Client: The target is a bacterial type II toxin-antitoxin system PemK/MazF family toxin: MPITFHPRRGSILICDFDTGFQPPEMIKVRPVVVVSPRRRSGPGLCTVVPLSSVEPDPIELYHHRLSPVAYPPARGPIWAKCDMAATVSFARLDRIKVKLPNGQRQYLVYTMPVDDMTAIDSCLRIALGL

The starting minibinder is: QTDYSSLKDPAARRAANKASKLFDKGKDEEIIAIFRAMSVSELLTLKASLSAFEGGSQDRGQADELEAMIDHVLDEKERAQ

Co-folded model of the target and the binder:
């Protein structure tokens, strides 16, 4: 179930933030985008930014509203909240699961569009003071 | 369901489409077995074909994951030398 291969930068996965995270950290099971480079070896860690349907209040320079096509399962505006970047183990990460009309499950990974990734890069630099 | 029928290399096309069906079912070990049965040259061709493959977010996401599995197998073969 959890991923076992190093994801590529821009991969959109599901992350379980339920254990060990506390508000105002992200605390639920949420989609995330991988922002660390893909490694061919090393520990099973990567850095992710959560994707949230909750509009930031206020909207800061480190928040990016995704293009509508970036996350197909979205039912409305989605925000990359770069101030909530976290390094997590692969054990927290899973592929996106969708239920087909016949009740069977399909496993998916999405890729963030290049323009959205460029914007997320800028937001991360702001969030981290780089 | 990602369709790799546009790939020009026949062996790459067959392997990618078989892997695509298995990927949808979460059968990663069967995908790895397919790649392990391929030569290094065939895997490099497949990787290049997937890297150049155009598609939407889902297609690109799957192709990227298949590339990661290919890299895993290539690393295994290198260590076995």
């Amino acid at each position: 179930m959890p991923i076992t291969f190093h994801p590529r930068r821009g991969s959109i996965l599901i992350c379980d933030f339920d254990t060990g995270f506390q508000p105002p950290e992200m605390i639920k099971v949420r989609p995330v985008v991988v922002v660390s480079p893909r490694r061919r070896s090393g520990p099973g860690l990567c850095t992710v930014v959560p994707l949230s349907s909750v509009e930031p209040d206020p909207i800061e320079l480190y928040h990016h509203r995704l293009s509508p096509v970036a996350y197909p399962p979205a039912r409305g505006p989605i925000w990359a909240k770069c101030d909530m970047a976290a390094t997590v183990s692969f054990a927290r990460l899973d592929r996106i699961k969708v239920k087909l009309p016949n009740g069977q499950r399909q496993y998916l990974v999405y890729t963030m569009p290049v323009d959205d990734m460029t914007a997320i890069d800028s937001c991360l630099r702001i969030a981290l003071g780089l | 369901q990602t369709d790799y029928s546009s790939l020009k290399d026949p062996a790459a096309r067959r392997a990618a489409n078989k892997a695509s069906k298995l990927f949808d079912k979460g059968k990663d070990e069967e995908i790895i077995a397919i790649f392990r049965a391929m030569s290094v040259s065939e895997l490099l061709t497949l990787k290049a074909s997937l890297s150049a493959f155009e598609g939407g977010s889902q297609d690109r996401g799957q192709a990227d994951e298949l590339e990661a599995m290919i890299d895993h197998v290539l690393d295994e073969k290198e260590r076995a030398q």

Consultant: All structures and binding outcomes here are predicted rather than measured.

Client: The first trial is Ile32→Phe, in the binder's second helix. What happens?

Consultant: Predicted affinity decreases. Ile32 rests against target Phe5, and with the larger ring the model finds no reliable binding arrangement, leaving the cause unclear. The starting design remains the template.

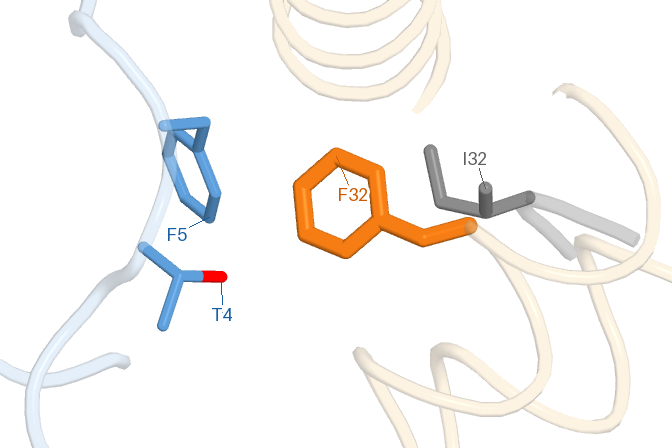
Ile32→Phe beside target Thr4 and Phe5, with the old side chain gray, the new one orange and target residues blue. Each close-up shows one of several predicted models, with close polar atoms joined by dashes; some don't hold up in repeat predictions, and the text doesn't count them.

Client: What about Phe23→Gln, in the first helix?

Consultant: Predicted affinity is much higher, and this becomes the template. Phe23 lies against target Arg95, whereas glutamine only grazes target Tyr107. Elsewhere, binder Ser57, Arg60 and Gln62 gain contacts with target Ala70, Thr111 and Leu108, respectively, while others disappear, including Ile32's with target Phe5. Removing the ring may let the binder settle differently.

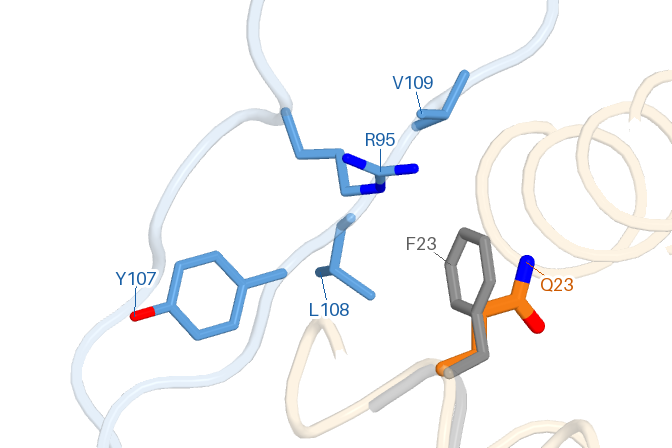
Phe23→Gln with target Arg95 and Tyr107.

Client: And Asp24→Asn with Gly61→Ser?

Consultant: That variant is far less likely to bind, by the model, and has no dependable pose. Both original residues make backbone hydrogen bonds, Asp24 to target Tyr107 and Gly61 to target Thr111. A side chain at 61 might crowd that close approach, but either substitution could be responsible.

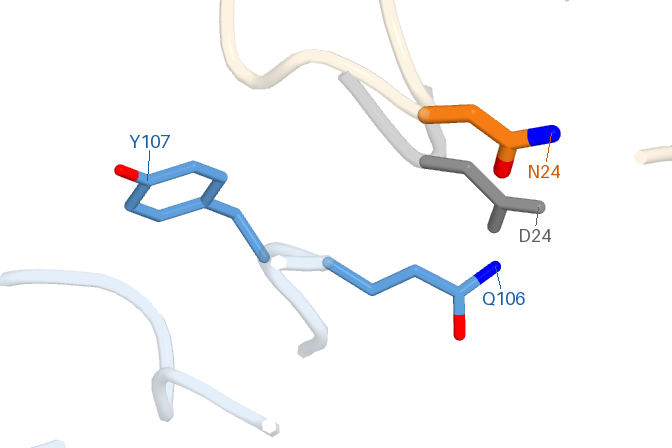
Asp24→Asn near target Gln106 and Tyr107.

Client: How do Ser57→Ala and Asp75→Glu fare, in the fourth helix?

Consultant: Predicted affinity decreases sharply. Alanine lacks the hydroxyl that bonds to the target backbone at Ala70 and Thr111. Glu75 keeps the salt bridges to target Arg38 and Arg40, so the missing hydroxyl is a plausible cause, though this pair cannot isolate it.

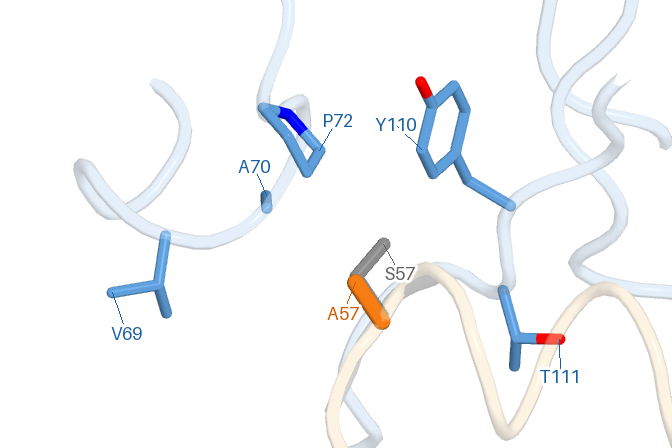
Ser57→Ala among target Ala70, Pro72 and Thr111.

Client: What of Ser57→Met with His72→Tyr?

Consultant: Together they are predicted to be very harmful. Methionine cannot reproduce serine's hydroxyl bonds, and tyrosine enlarges a ring that sits against target Phe5. No convincing complex emerges to show which matters.

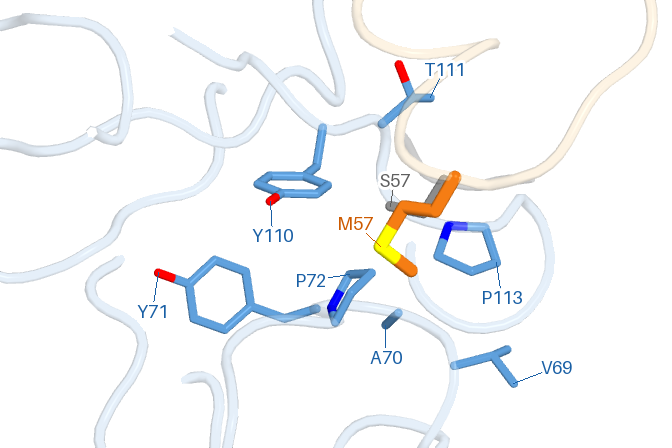
Ser57→Met laid onto the template's pose, near target Ala70, Pro72 and Thr111.

Client: Suppose the substitutions are Met69→Leu and Asp71→Leu?

Consultant: Predicted affinity is much lower. Leu69 scarcely reaches target Phe5, which methionine lies against. Leu71 still touches target Arg38, but the backbone hydrogen bond there disappears, as does the one between binder Asp24 and target Tyr107. The interface seems to loosen broadly.

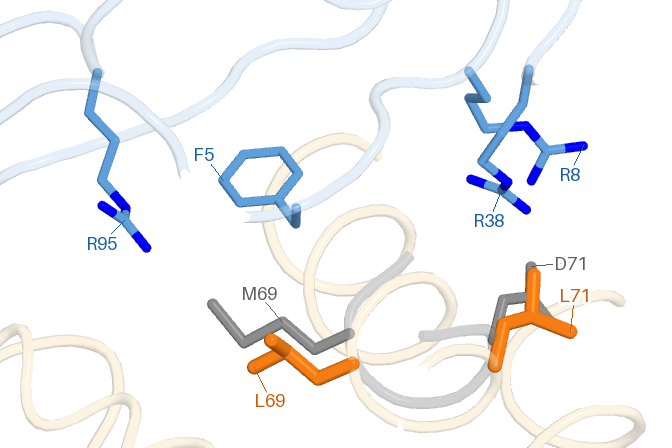
Met69→Leu and Asp71→Leu with target Phe5 and Arg38.

Client: And Arg60→Asp with Glu67→His?

Consultant: By the model, binding is far less likely. Arg60 touches and hydrogen-bonds to target Thr111, while Glu67 pairs with target Arg8. Histidine would forfeit that charge pairing, but the variant's placement is too uncertain to confirm the reason.

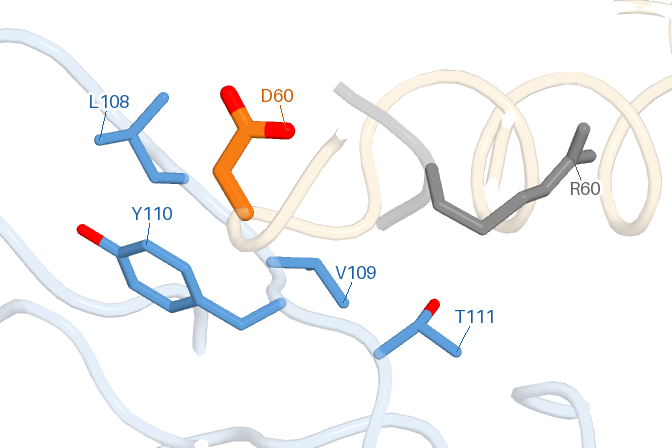
Arg60→Asp laid onto the template's pose, beside target Tyr110 and Thr111.

Client: What do Gln1→Phe and Asp75→Thr do?

Consultant: They lower predicted affinity greatly, leaving no trustworthy pose. Gln1, in the binder's opening loop, only brushes target Gln106, whereas Asp75 bridges target Arg38 and Arg40. Losing that negative charge may be the larger cost.

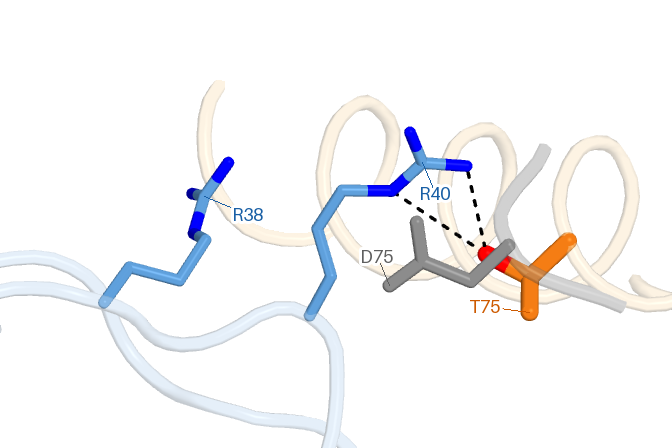
Asp75→Thr near target Arg38 and Arg40.

Client: How about Gln58→Trp with Met69→Trp?

Consultant: This pair is predicted to be strongly harmful. Gln58 lies across Leu108 and Tyr110 on a target strand, and Met69 meets target Phe5. Tryptophan may be too bulky at either site, though the model cannot place the variant reliably.

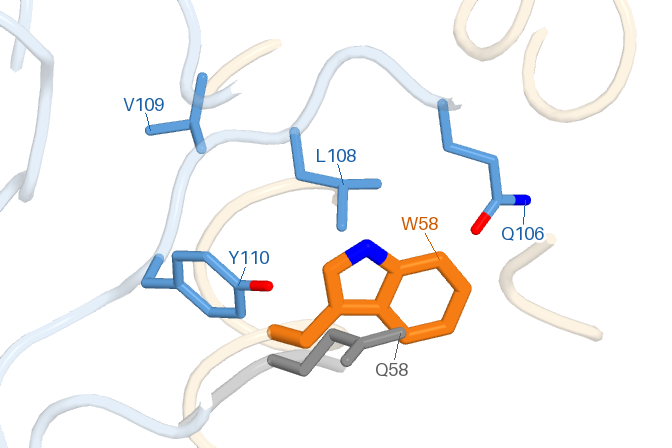
Gln58→Trp beside target Leu108 and Tyr110.

Client: And Asp24→Trp alone?

Consultant: It is predicted to be harmless but no improvement, so the template stays. Tryptophan keeps contact with target Gln106 and reaches target Leu100, perhaps offsetting the lost backbone bond to target Tyr107.

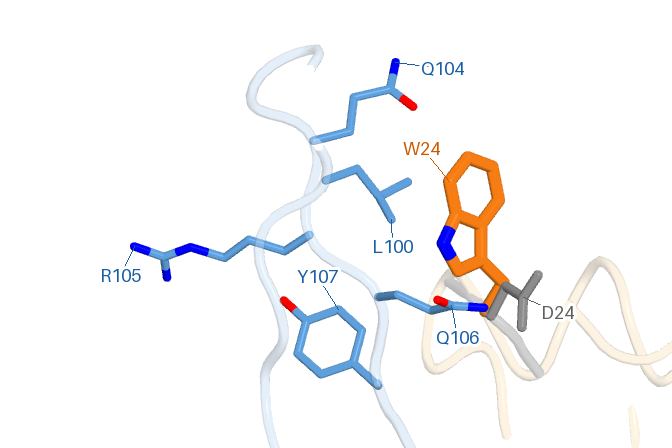
Asp24→Trp with target Leu100, Gln106 and Tyr107.

Client: What comes of Ile32→Phe with Ser51→Asp?

Consultant: Predicted affinity increases greatly, and both enter the template. Neither old residue has a steady target contact. Now Phe32 meets target Phe5, and Asp51, in the third helix, forms a salt bridge with target Arg8. Phe32 alone is unfavorable in the starting design, so its effect may depend on Gln23 or Asp51; the credit cannot be divided.

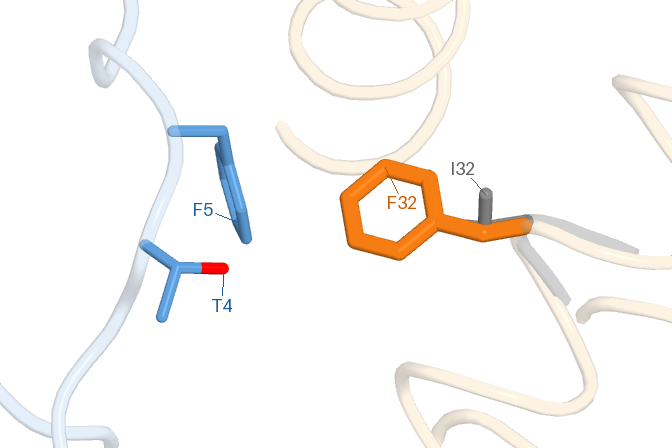
Ile32→Phe next to target Thr4 and Phe5.

Client: What does Ser57→Ala do by itself?

Consultant: Predicted affinity is far lower. The backbone-to-backbone bond with target Thr111 survives, and alanine touches target Pro72 and Tyr110, but the hydroxyl's bonds to target Ala70 and Thr111 vanish. This trial isolates the serine and suggests that nonpolar contact cannot replace those bonds.

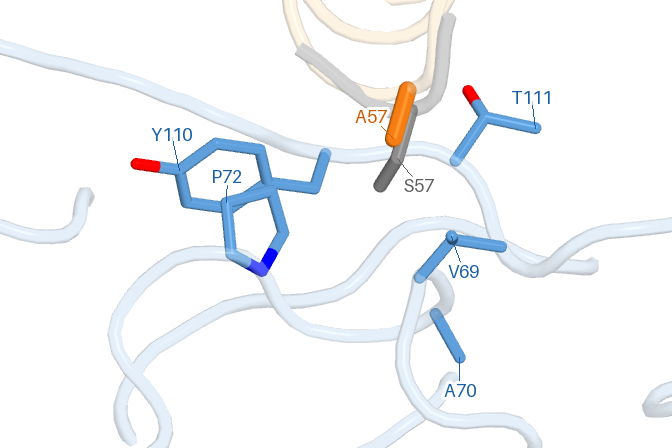
Ser57→Ala amid target Ala70, Pro72, Tyr110 and Thr111.

Client: And Asp71→Trp with Asp75→Trp?

Consultant: The model makes this variant much less likely to bind and gives it no settled position. Both aspartates pair with target Arg38, and Asp75 also with target Arg40. Bulky neutral rings cannot supply those salt bridges.

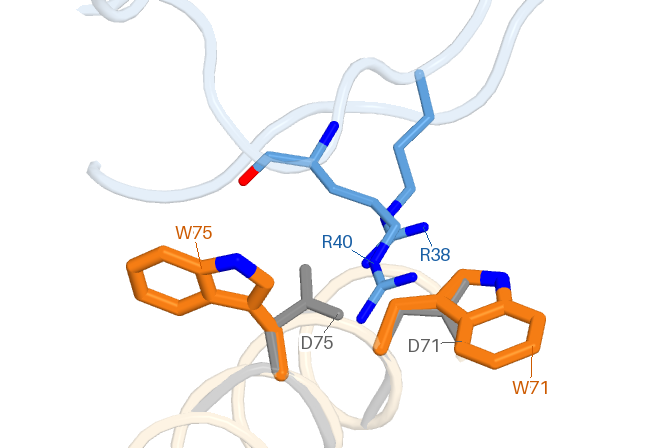
Asp71→Trp and Asp75→Trp laid onto the template's pose, by target Arg38 and Arg40.

Client: What about Glu67→Arg and Glu78→Arg?

Consultant: Predicted affinity decreases steeply. The glutamates pair with target Arg8 and Arg40, respectively. Arg67 instead sits near target Arg38 and Arg40, probably repelling them, and Arg78 makes no lasting contact. Binder Asp51 and Asp75 also lose salt bridges.

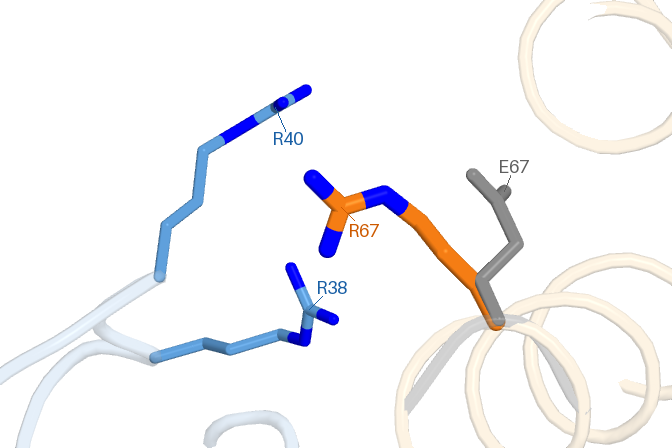
Glu67→Arg near target Arg38 and Arg40, with the old binder laid onto the new pose.

Client: How do Gln1→Leu and Arg60→Lys compare?

Consultant: Predicted affinity is essentially unchanged, and the template stays. Position 1 still just skims target Gln106. Lysine preserves the packing and backbone hydrogen bond with target Thr111, and avoids arginine's closeness to the like-charged target Arg8, without evident benefit.

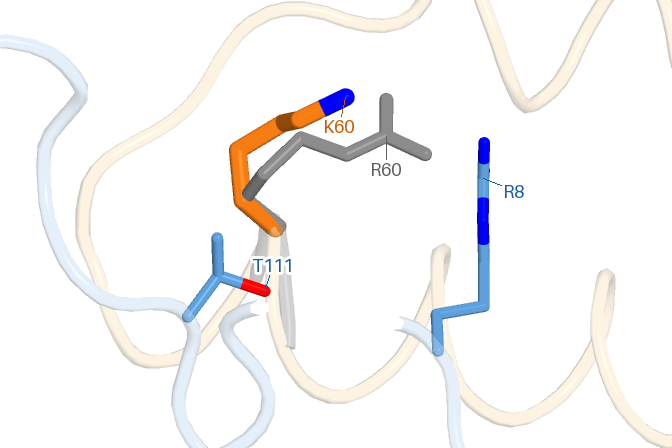
Arg60→Lys with target Arg8 and Thr111.

Client: And Asp24→Val with Glu65→Phe?

Consultant: The pair is predicted to be helpful and joins the template. Val24 loses a hydrogen bond to target Gln106 but still touches it and keeps the backbone bond to target Tyr107. Phe65 trades a salt bridge with target Arg95 for broader packing across target Ile3, Phe5, Arg95 and Val109. A ring may suit this largely nonpolar patch, though neither substitution is isolated.

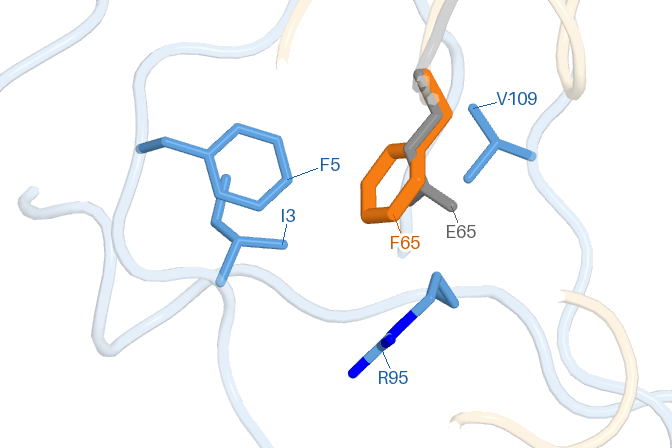
Glu65→Phe among target Ile3, Phe5, Arg95 and Val109.

Client: What happens with Ala68→Tyr?

Consultant: Predicted affinity is much lower. Tyrosine keeps alanine's contacts with target Phe5 and Pro7, reaches target Met1 and hydrogen-bonds to the target backbone at Thr4 and Phe5. Yet binder Arg60, Glu67 and Asp71 each lose an interaction, suggesting that the ring displaces their helix.

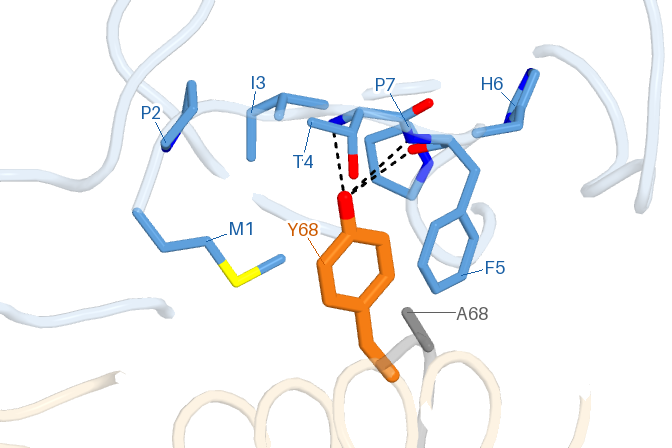
Ala68→Tyr beside the target stretch from Met1 to Pro7.

Client: And Gln23→Trp with His72→Asn?

Consultant: Binding becomes far less likely, by the model. Unlike glutamine, Trp23 presses against target Arg95 and the strand from Tyr107 to Val109, while Asn72 retains histidine's contact with target Phe5. However, binder Val24 loses its hold on that strand, and Ser57 its bond to target Ala70. Bulk at 23 may again disturb the fit, though Asn72 could contribute.

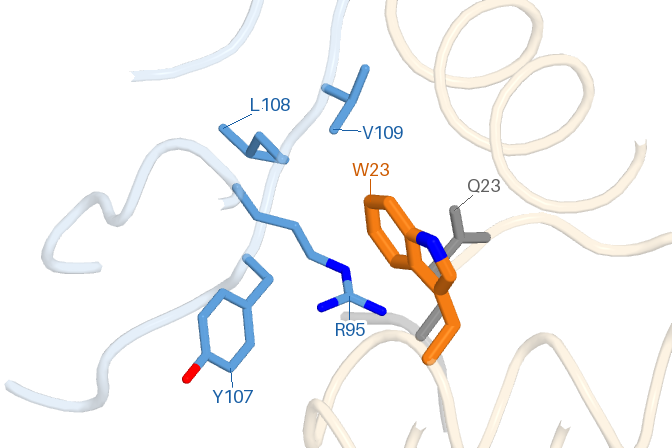
Gln23→Trp with target Arg95, Tyr107, Leu108 and Val109.

Client: Which design ranks best overall?

Consultant: The template carrying Phe23→Gln, Asp24→Val, Ile32→Phe, Ser51→Asp and Glu65→Phe, with a confidently modelled interface and far higher predicted affinity than the start: QTDYSSLKDPAARRAANKASKLQVKGKDEEIFAIFRAMSVSELLTLKASLDAFEGGSQDRGQADFLEAMIDHVLDEKERAQ

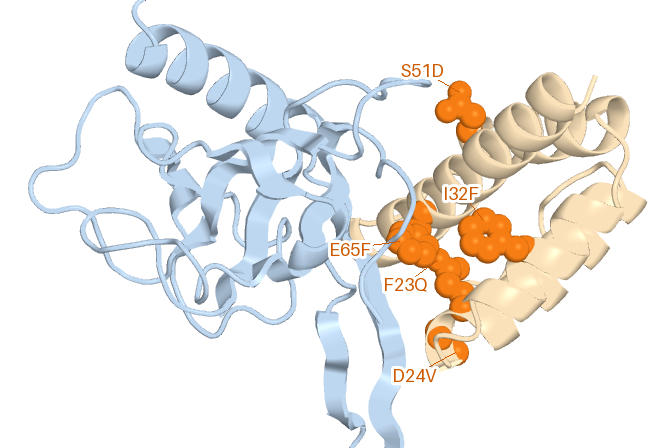
The whole final complex, with the target pale blue, the binder pale orange and side chains that differ from the start as orange spheres.

Client: So what does this target want from a binder?

Consultant: The predictions favor an interface carried mainly by the binder's fourth helix. Along the target strand from Gln106 to Thr111, they favor serine's hydroxyl at 57 and backbone bonds from positions 24, 60, 61 and 62, with some freedom of side chain at 24 and 60. Around target Phe5, they favor packing from binder Phe32, Phe65, Met69 and His72, with a small residue at 68. Facing target Arg8, Arg38 and Arg40, they favor acids at binder positions 51, 64, 67, 71, 75 and 78.

They disfavor removing or reversing those charges, dropping the hydroxyl at 57, and placing large rings at 23 or 68, where added local contact comes with losses elsewhere. The evidence is clearest at 23, 57 and 68, since most other preferences rest on paired substitutions or modelled contacts alone.